# Substitutions in an antibody Fv modelled against a DUF1659 domain-containing protein

The target was a DUF1659 domain-containing protein from Bacillaceae.

Target sequence: MAYLANTRLSLTFITGYNEEGEPIFKVKSFNNIEPSTENEQLFSTAAALASLQKYDVEKIERSNTYELVN

Starting Fv, numbered sequentially along each chain: VH: EVQLQESGPSLVKPSQTLSLTCSVTGVPIRSSLSNWIRKFPGNKFEYMGYILYNGNTLYNPSLKSRISFTRDTSKNQFYLKLNSVTTEDTATYYCAIDYGSIWGAGTTVTVSS VL: DVVMTQSPVSLPVSLGDQASISCRSSQSFNSDILLLLLHWFLQKPGQSPKLLIYKASELASGVPDRFSGSGSGTDFTFKISRVEAEDLGVYFCFQMAFVPYTFGGGTKLEIK

Modelled complex:
Amino acid sequence: MAYLANTRLSLTFITGYNEEGEPIFKVKSFNNIEPSTENEQLFSTAAALASLQKYDVEKIERSNTYELVN
Amino acid sequence: EVQLQESGPSLVKPSQTLSLTCSVTGVPIRSSLSNWIRKFPGNKFEYMGYILYNGNTLYNPSLKSRISFTRDTSKNQFYLKLNSVTTEDTATYYCAIDYGSIWGAGTTVTVSS
Amino acid sequence: DVVMTQSPVSLPVSLGDQASISCRSSQSFNSDILLLLLHWFLQKPGQSPKLLIYKASELASGVPDRFSGSGSGTDFTFKISRVEAEDLGVYFCFQMAFVPYTFGGGTKLEIK
Repeated sequence: MAYLANTRLSLTFITGYNEEGEPIFKVKSFNNIEPSTENEQLFSTAAALASLQKYDVEKIERSNTYELVN
Repeated sequence: EVQLQESGPSLVKPSQTLSLTCSVTGVPIRSSLSNWIRKFPGNKFEYMGYILYNGNTLYNPSLKSRISFTRDTSKNQFYLKLNSVTTEDTATYYCAIDYGSIWGAGTTVTVSS
Repeated sequence: DVVMTQSPVSLPVSLGDQASISCRSSQSFNSDILLLLLHWFLQKPGQSPKLLIYKASELASGVPDRFSGSGSGTDFTFKISRVEAEDLGVYFCFQMAFVPYTFGGGTKLEIK
């Protein structure tokens, strides 16, 4: 048996480029997301958070942690 | 300086499609959250939805399949299409960027026979 | 939909008074990230809305420090420490924490 115990939201931003022209990334992660939150709601929350700052968004990710029980 | 301007018809007949354009200067829409919002008579705002930096859209469920957003990043414009309008769609329509940091001037649309 | 209930609906004041506006949410902003998604706007007569406070408590660029915001959970407050004639209009709270995003019903600030 497994139940969804924890959800993490991660936003990856492009903060600049190195000398080789490769993007430099910064990840902002938020733990303590209600695990029952639907993907559409969570993406909408992430979009709103991203709008509070000016760096381009590379990606938005959800990470789920399941606890295994007998 | 960031500026937004709505354009489109001021009068639309019931059952027709409302089409609006938001023209943006001073910030690329490919880097922004692009919003449509309307204000009904009586000071009631309704958030209609967004088109995101990657082209993904979110619509208010109350507008369901009647609404669609598109954009042209080369013209730095984003668009609203609202199908099958009724008199209840009479409102002032605004475009806004991000969390509402900058709004357009608004365009009043009347739906009437 | 999450309902944002503003009070009072109309707020008559004299110039120089303190003004206080309440916005109550039907759903709790029960995390640090949700609190970042409550904003306050002013719509002056004949104008489009203008952002005053974002992230519940932060002044938007160019906004005088006589404006302030606070709150958590379900209860949010907007204050003007000393009302000026240019402050009249309708004040709205706006939440982007819950889909669909919703506005409060507005508070009309009137100079008596």

All complexes were modelled, and every binding outcome is a prediction rather than a measurement.

## VH Y99T

With VH Y99T, predicted affinity fell. In CDR-H3, both tyrosine and threonine lay against S51 and L52 of the target helix, and VL I33 gained contact with target T45. The contacts alone did not explain the loss, although threonine may have covered this patch less fully. The starting design was retained.

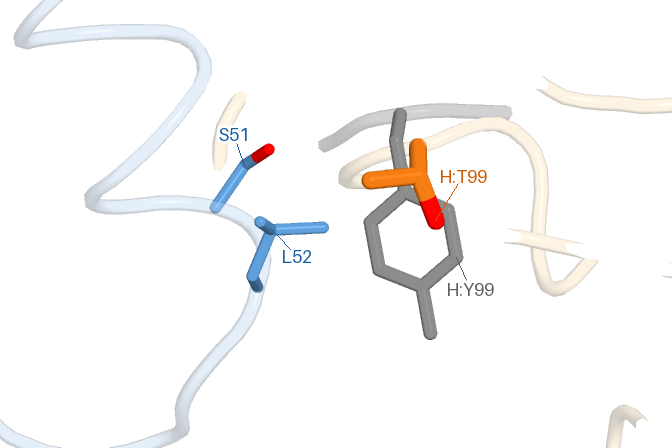
VH Y99T beside target S51 and L52, with the old side chain gray, the new one orange and target residues blue. Only one of the repeated predictions is pictured each time, with dashes for its possible hydrogen bonds; the text counts only contacts that most of the models share.

## VH L58N + VH Y99R + VL Y54N

For VH L58N + VH Y99R + VL Y54N, the direction of predicted binding was steeply downward. VH R99 stayed against target L52 and hydrogen-bonded to the S51 backbone. VH N58 only grazed target S44, and VL framework position 54 lost its marginal contact with L52. Hydrogen bonds from VH S31 to target D56 and VL Y101 to target S44 disappeared. Replacing hydrophobic surface with polar groups may have been costly, but no substitution was isolated.

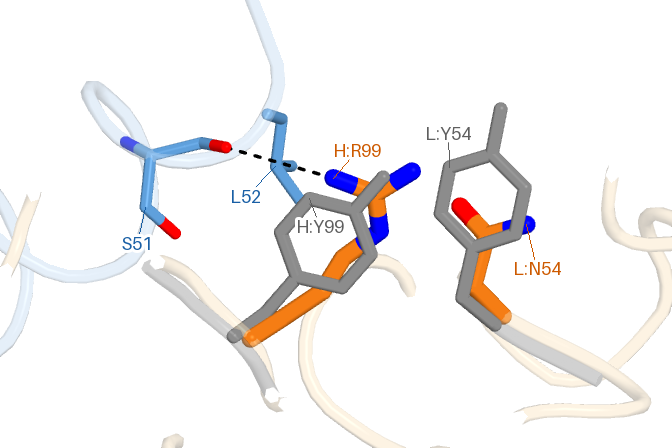
VH Y99R and VL Y54N with target S51 and L52.

## VH Y50L + VH Y99F + VL L37P

The VH Y50L + VH Y99F + VL L37P mutant appeared a far weaker binder and could not be placed reliably on the target. The original residues had all met the target helix: VH Y50 at A47, VH Y99 at S51 and L52, and VL L37 at A48 and L49. Proline might have distorted CDR-L1, but any of the substitutions could have contributed.

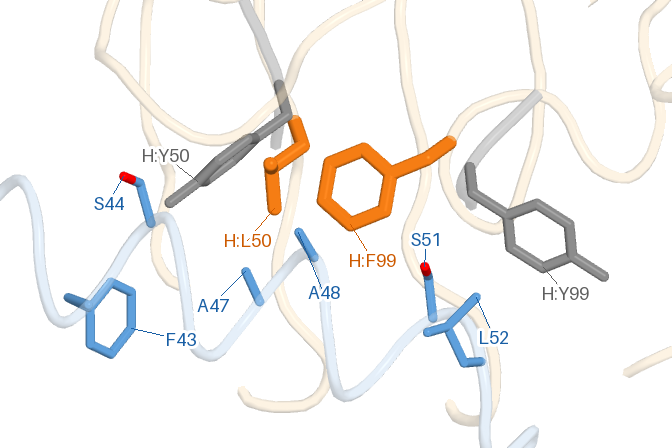
VH Y99F and VH Y50L with target F43, S44, A47, A48, S51 and L52.

## VL L36V

The VL L36V mutant was predicted to bind about as well as the starting design. This CDR-L1 position traded contact with target L49 for L52, plausibly exchanging one hydrophobic contact for an equivalent one. It was not kept.

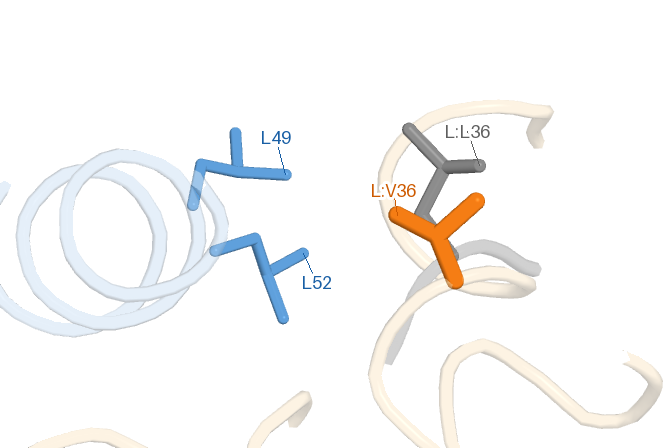
VL L36V with target L49 and L52.

## VH D98N + VL L36Q + VL Y101F

VH D98N + VL L36Q + VL Y101F would probably leave binding unaffected, and the mutant was not adopted. VH N98 still met target S51, and VL Q36 still met L49. In CDR-L3, VL F101 rested against target S44 but lacked the hydroxyl for tyrosine's hydrogen bonds to it. Barring compensation, neither those bonds nor the charge at VH 98 seemed essential.

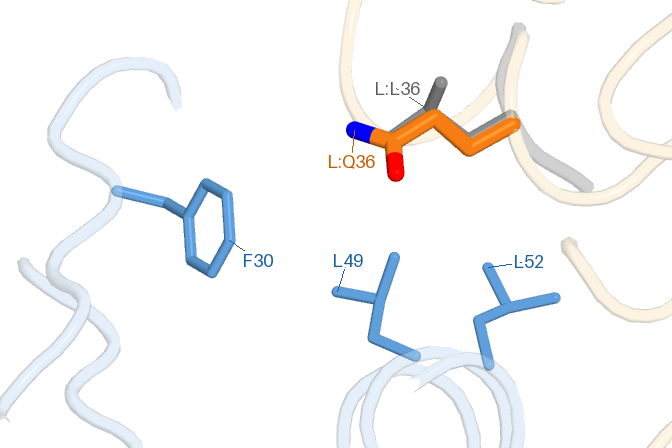
VL L36Q with target F30, L49 and L52.

## VH R30K

The prediction for VH R30K was unchanged binding. Neither basic side chain at this CDR-H1 position held a lasting contact with the target, and arginine was retained.

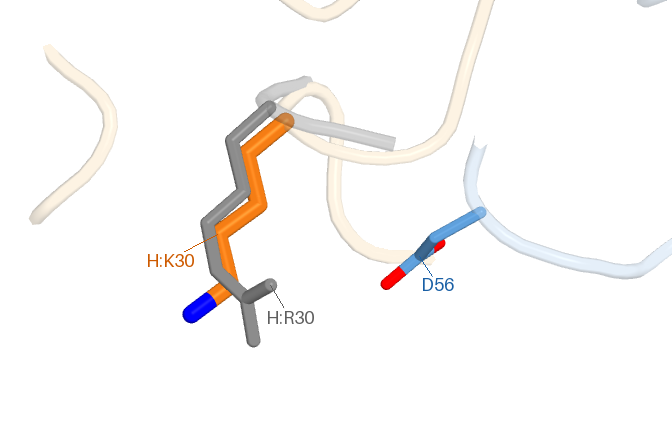
VH R30K with target D56.

## VH N54K

With VH N54K, predicted affinity stayed about where it was. In CDR-H2, asparagine had brushed target F43, whereas lysine brushed V57 and E58. No salt bridge to E58 emerged, and asparagine was retained at this apparently peripheral site.

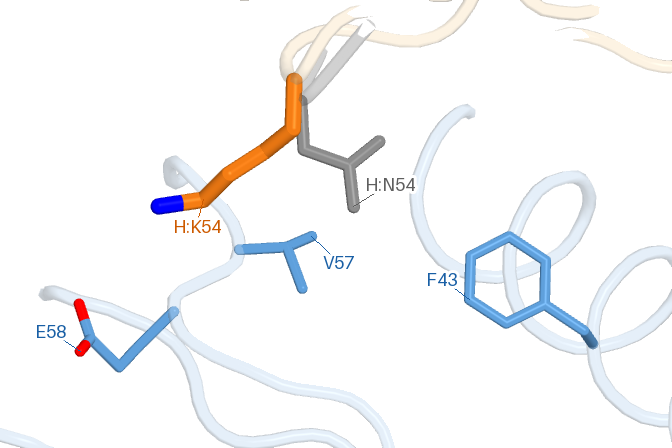
VH N54K with target F43, V57 and E58.

## VH L52I + VL I33L + VL Y101R

For VH L52I + VL I33L + VL Y101R, predicted binding moved in neither direction. VH I52 kept target F43 but lost A47. VL L33 kept target F30 and L49 while exchanging target I33 for T45. VL R101 reproduced tyrosine's hydrogen bonds to target S44. The interface chemistry was thus largely conserved, and the starting design remained the best so far.

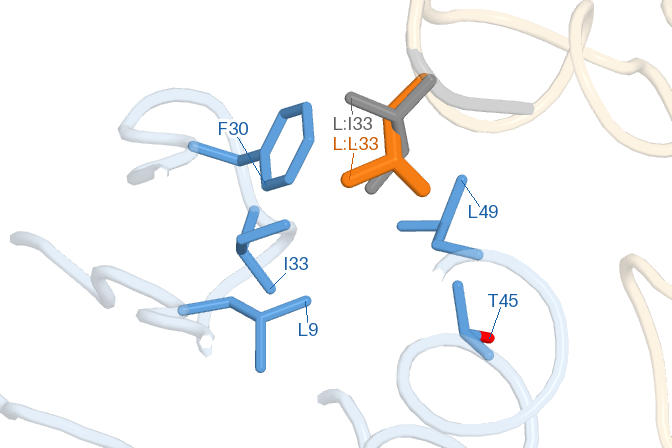
VL I33L with target L9, F30, I33, T45 and L49.

## VL F98Y

The modelled VL F98Y mutant appeared a stronger binder and became the best design so far. In CDR-L3, phenylalanine had only skimmed target Q41, whereas tyrosine settled against it. VL N30 gained a hydrogen bond to the target N31 backbone and contact with target I33, while VL I33 reached T45. Hydrogen bonds from VH S31 to target D56 and VL Y101 to the S44 side chain were lost. The more polar ring may have suited glutamine and favored a small shift in pose.

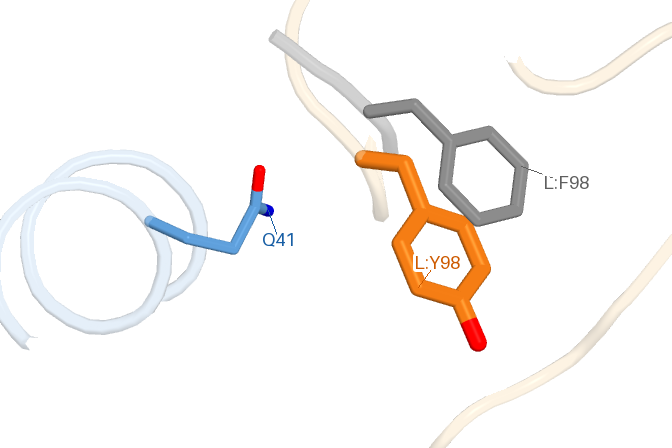
VL F98Y with target Q41.

## VH L33T

The VH L33T mutant was predicted to bind less well than the best design so far. Leucine in CDR-H1 had reached target S51, but threonine made no persistent contact. VH Y50 also lost target A47, and VH L58 lost S44. The shorter side chain probably left this part of the helix less supported.

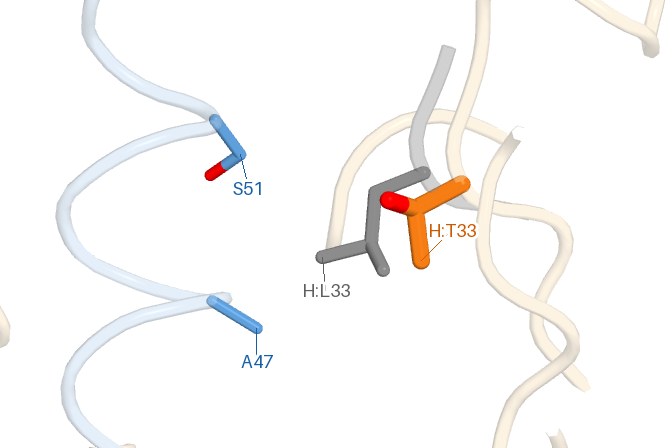
VH L33T with target A47 and S51.

## VL Y101W

VL Y101W would probably improve binding, and it was carried forward alongside VL F98Y. Tyrosine's remaining hydrogen bond, to the target S44 backbone, gave way to contact between tryptophan and target A48. Alanine leaves room on a helix surface, which the broad indole may have filled. This agreed with the earlier mutants containing phenylalanine or arginine here, which scored alike with or without the S44 bonds.

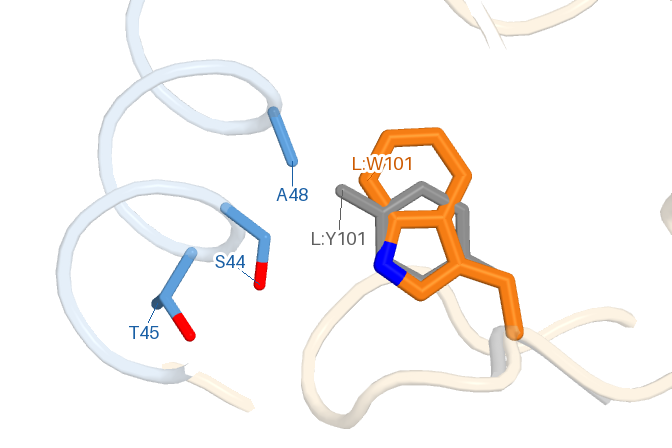
VL Y101W with target S44, T45 and A48.

## VH L58V + VL N30I + VL L36E

The prediction for VH L58V + VL N30I + VL L36E was reduced binding. VL E36 kept contact with target F30 and L49 and formed a salt bridge with K28, while VH Y50 gained a hydrogen bond to S44. However, VL I30 lost asparagine's bond to the target N31 backbone and its contact with target I33. VH V58 drew back from target S44, and VL A97 lost its backbone bond to Q41. These losses apparently outweighed the gains.

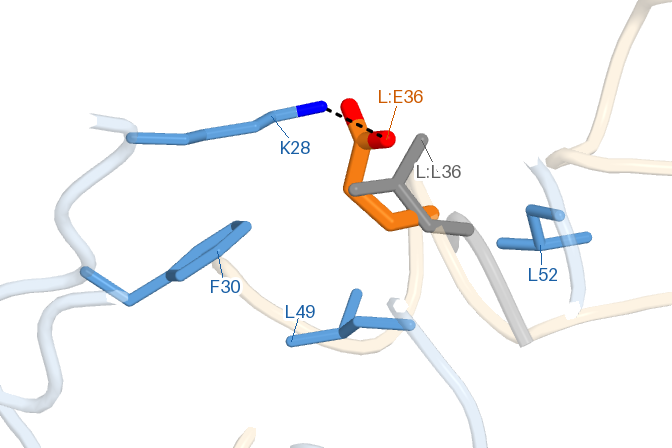
VL L36E with target K28, F30, L49 and L52.

## VL V99I

With VL V99I, predicted affinity held steady. This CDR-L3 position kept its backbone hydrogen bond to target Q41, and the longer side chain added contact with E40 and Q41. Nonpolar contact with these polar residues may have been worth little, and valine was retained.

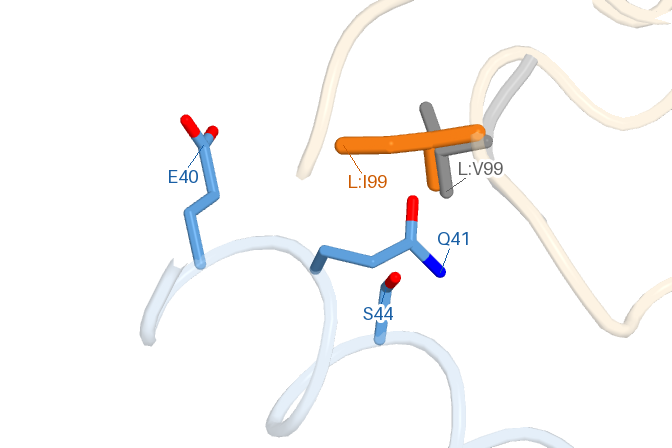
VL V99I with target E40, Q41 and S44.

## VH L33Q + VH L58Y + VL V99Q

For VH L33Q + VH L58Y + VL V99Q, predicted binding went sharply downward. VH Q33 still met target S51, but VH Y58 lost S44. VL Q99 hydrogen-bonded to target S44 in place of the backbone bond to Q41. VL N30 released target N31 and I33, and VL L36 released F30, although VH Y53 and VL I33 gained hydrophobic contacts. The spread of changes suggested a shifted pose, attributable to no single substitution.

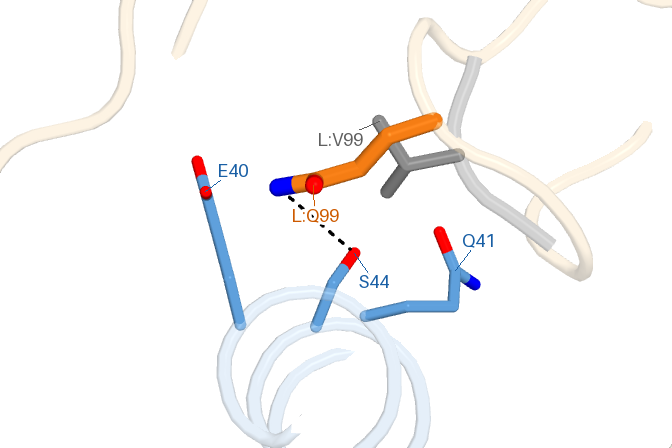
VL V99Q with target E40, Q41 and S44.

## VL M96D

The VL M96D mutant appeared a far weaker binder, and modelling yielded no dependable complex. Methionine in CDR-L3 had lain against target A48, in the middle of the bound helix. Aspartate would probably bury a charge there, beside a methyl group unable to compensate for the lost water.

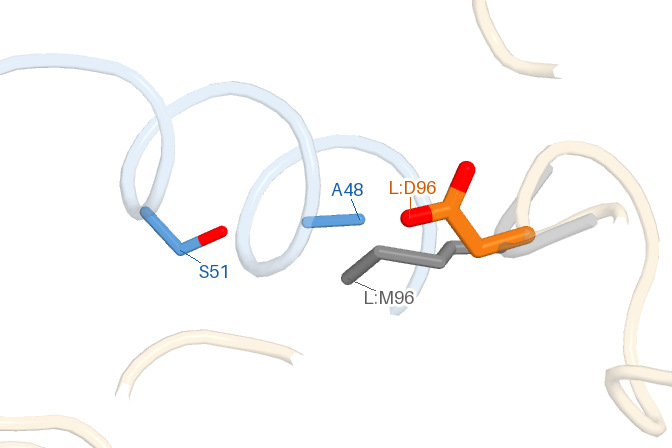
VL M96D laid onto the earlier design's pose, with target A48 and S51.

## VH L52Y + VL A56V + VL V99I

The VH L52Y + VL A56V + VL V99I mutant was predicted to bind better, and all its substitutions were carried forward. In CDR-H2, VH Y52 spanned target F43 and A47, where leucine had by then met only A47. VH L33 gained target A47, VH L58 gained E40, and VH Y53 hydrogen-bonded to the S51 backbone. VL I99 kept the backbone bond to target Q41 and leaned on that residue.

VL V56, like alanine before it, made no lasting target contact, and VL V99I alone had been neutral. Aromatic contact with target F43 was therefore a plausible source of the gain, although VH L52Y was never tested alone.

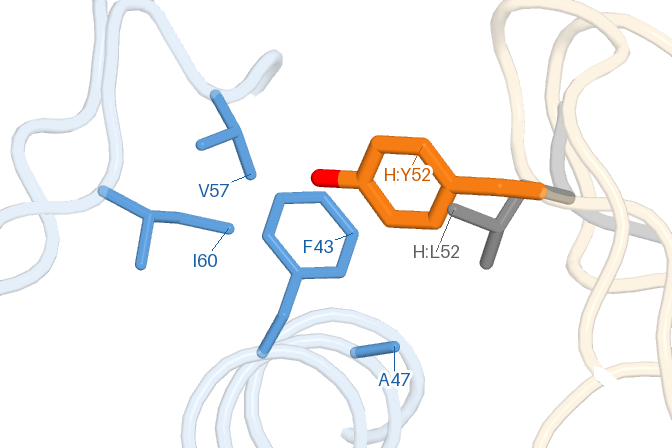
VH L52Y with target F43, A47, V57 and I60.

## VH Y52F + VL D32E + VL I99F

VH Y52F + VL D32E + VL I99F would probably leave binding much the same, and the mutant was not adopted. VH F52 kept target F43 and A47 and added I60, suggesting that the ring mattered more than its hydroxyl. VL E32 reached target F30, and VH Y53 reached V57. VL F99 preserved the backbone bond to target Q41 while its side chain moved to S44.

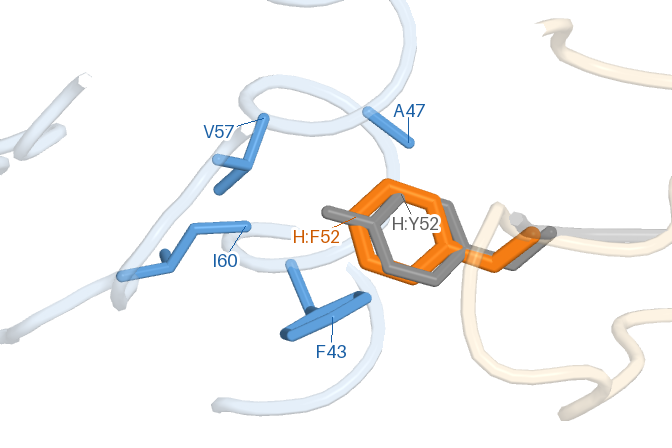
VH Y52F with target F43, A47, V57 and I60.

## VL I33M

The prediction for VL I33M was essentially level binding, so isoleucine was retained. In CDR-L1, methionine added target I33 and L49 to the existing contacts with F30 and T45, and VL I99 gained E40. However, VL N30 lost its hydrogen bonds to the target N31 and N32 backbone, and VH Y50 lost S44. Gains and losses may have cancelled.

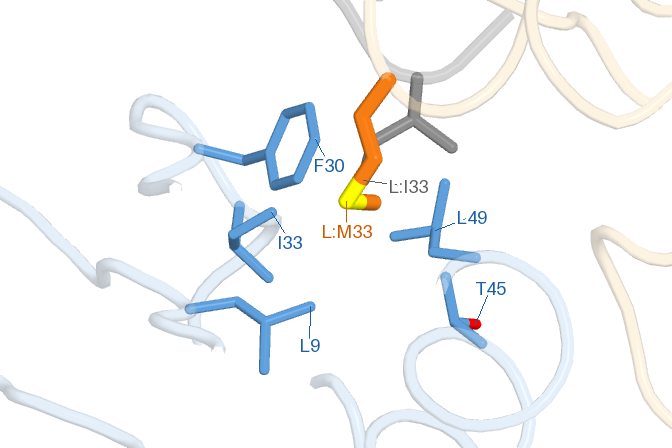
VL I33M with target L9, F30, I33, T45 and L49.

## Final design and target preferences

The best design overall carried VH L52Y + VL A56V + VL F98Y + VL V99I + VL Y101W. It had a confidently modelled interface and was predicted to bind far better than the starting Fv.

Final sequence: VH: EVQLQESGPSLVKPSQTLSLTCSVTGVPIRSSLSNWIRKFPGNKFEYMGYIYYNGNTLYNPSLKSRISFTRDTSKNQFYLKLNSVTTEDTATYYCAIDYGSIWGAGTTVTVSS VL: DVVMTQSPVSLPVSLGDQASISCRSSQSFNSDILLLLLHWFLQKPGQSPKLLIYKVSELASGVPDRFSGSGSGTDFTFKISRVEAEDLGVYFCFQMAYIPWTFGGGTKLEIK

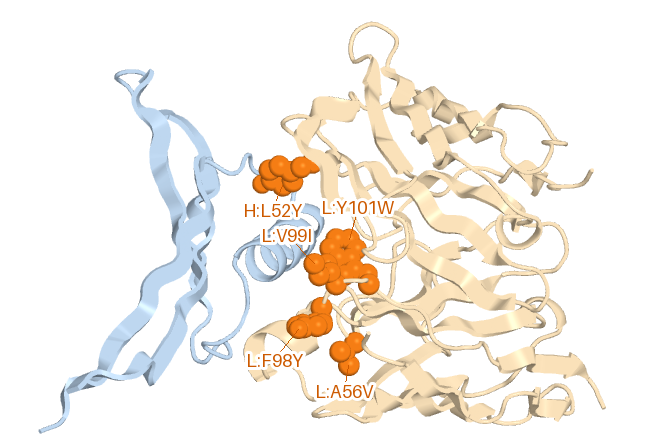
The final complex, with the target pale blue, the binder pale orange and side chains differing from the start as orange spheres.

The predictions favored large hydrophobic or aromatic side chains along the target helix from E40 to L52. Target A48 was best served by methionine at VL 96 and tryptophan at VL 101, with VL L37 alongside. Target S51 and L52 favored leucine at VH 33 and tyrosine at VH 99, and Q41 favored tyrosine at VL 98. Less directly, the results supported an aromatic ring at VH 52 against target F43 and A47.

The favored design also held backbone hydrogen bonds from VL A97 and VL I99 to target Q41, and bonds from VL N30 to the target N31 and N32 backbone. VL 33 accepted several aliphatic side chains beside target F30, and VL 36, VH 30 and VH 54 showed some tolerance.

The predictions argued against aspartate facing target A48 and against shortening VH 33 or VH 99 to threonine. They also disfavored the combinations that replaced several hydrophobic residues with polar ones or put proline at VL 37. A new salt bridge or hydrogen bond did not rescue predicted binding when established contacts were lost.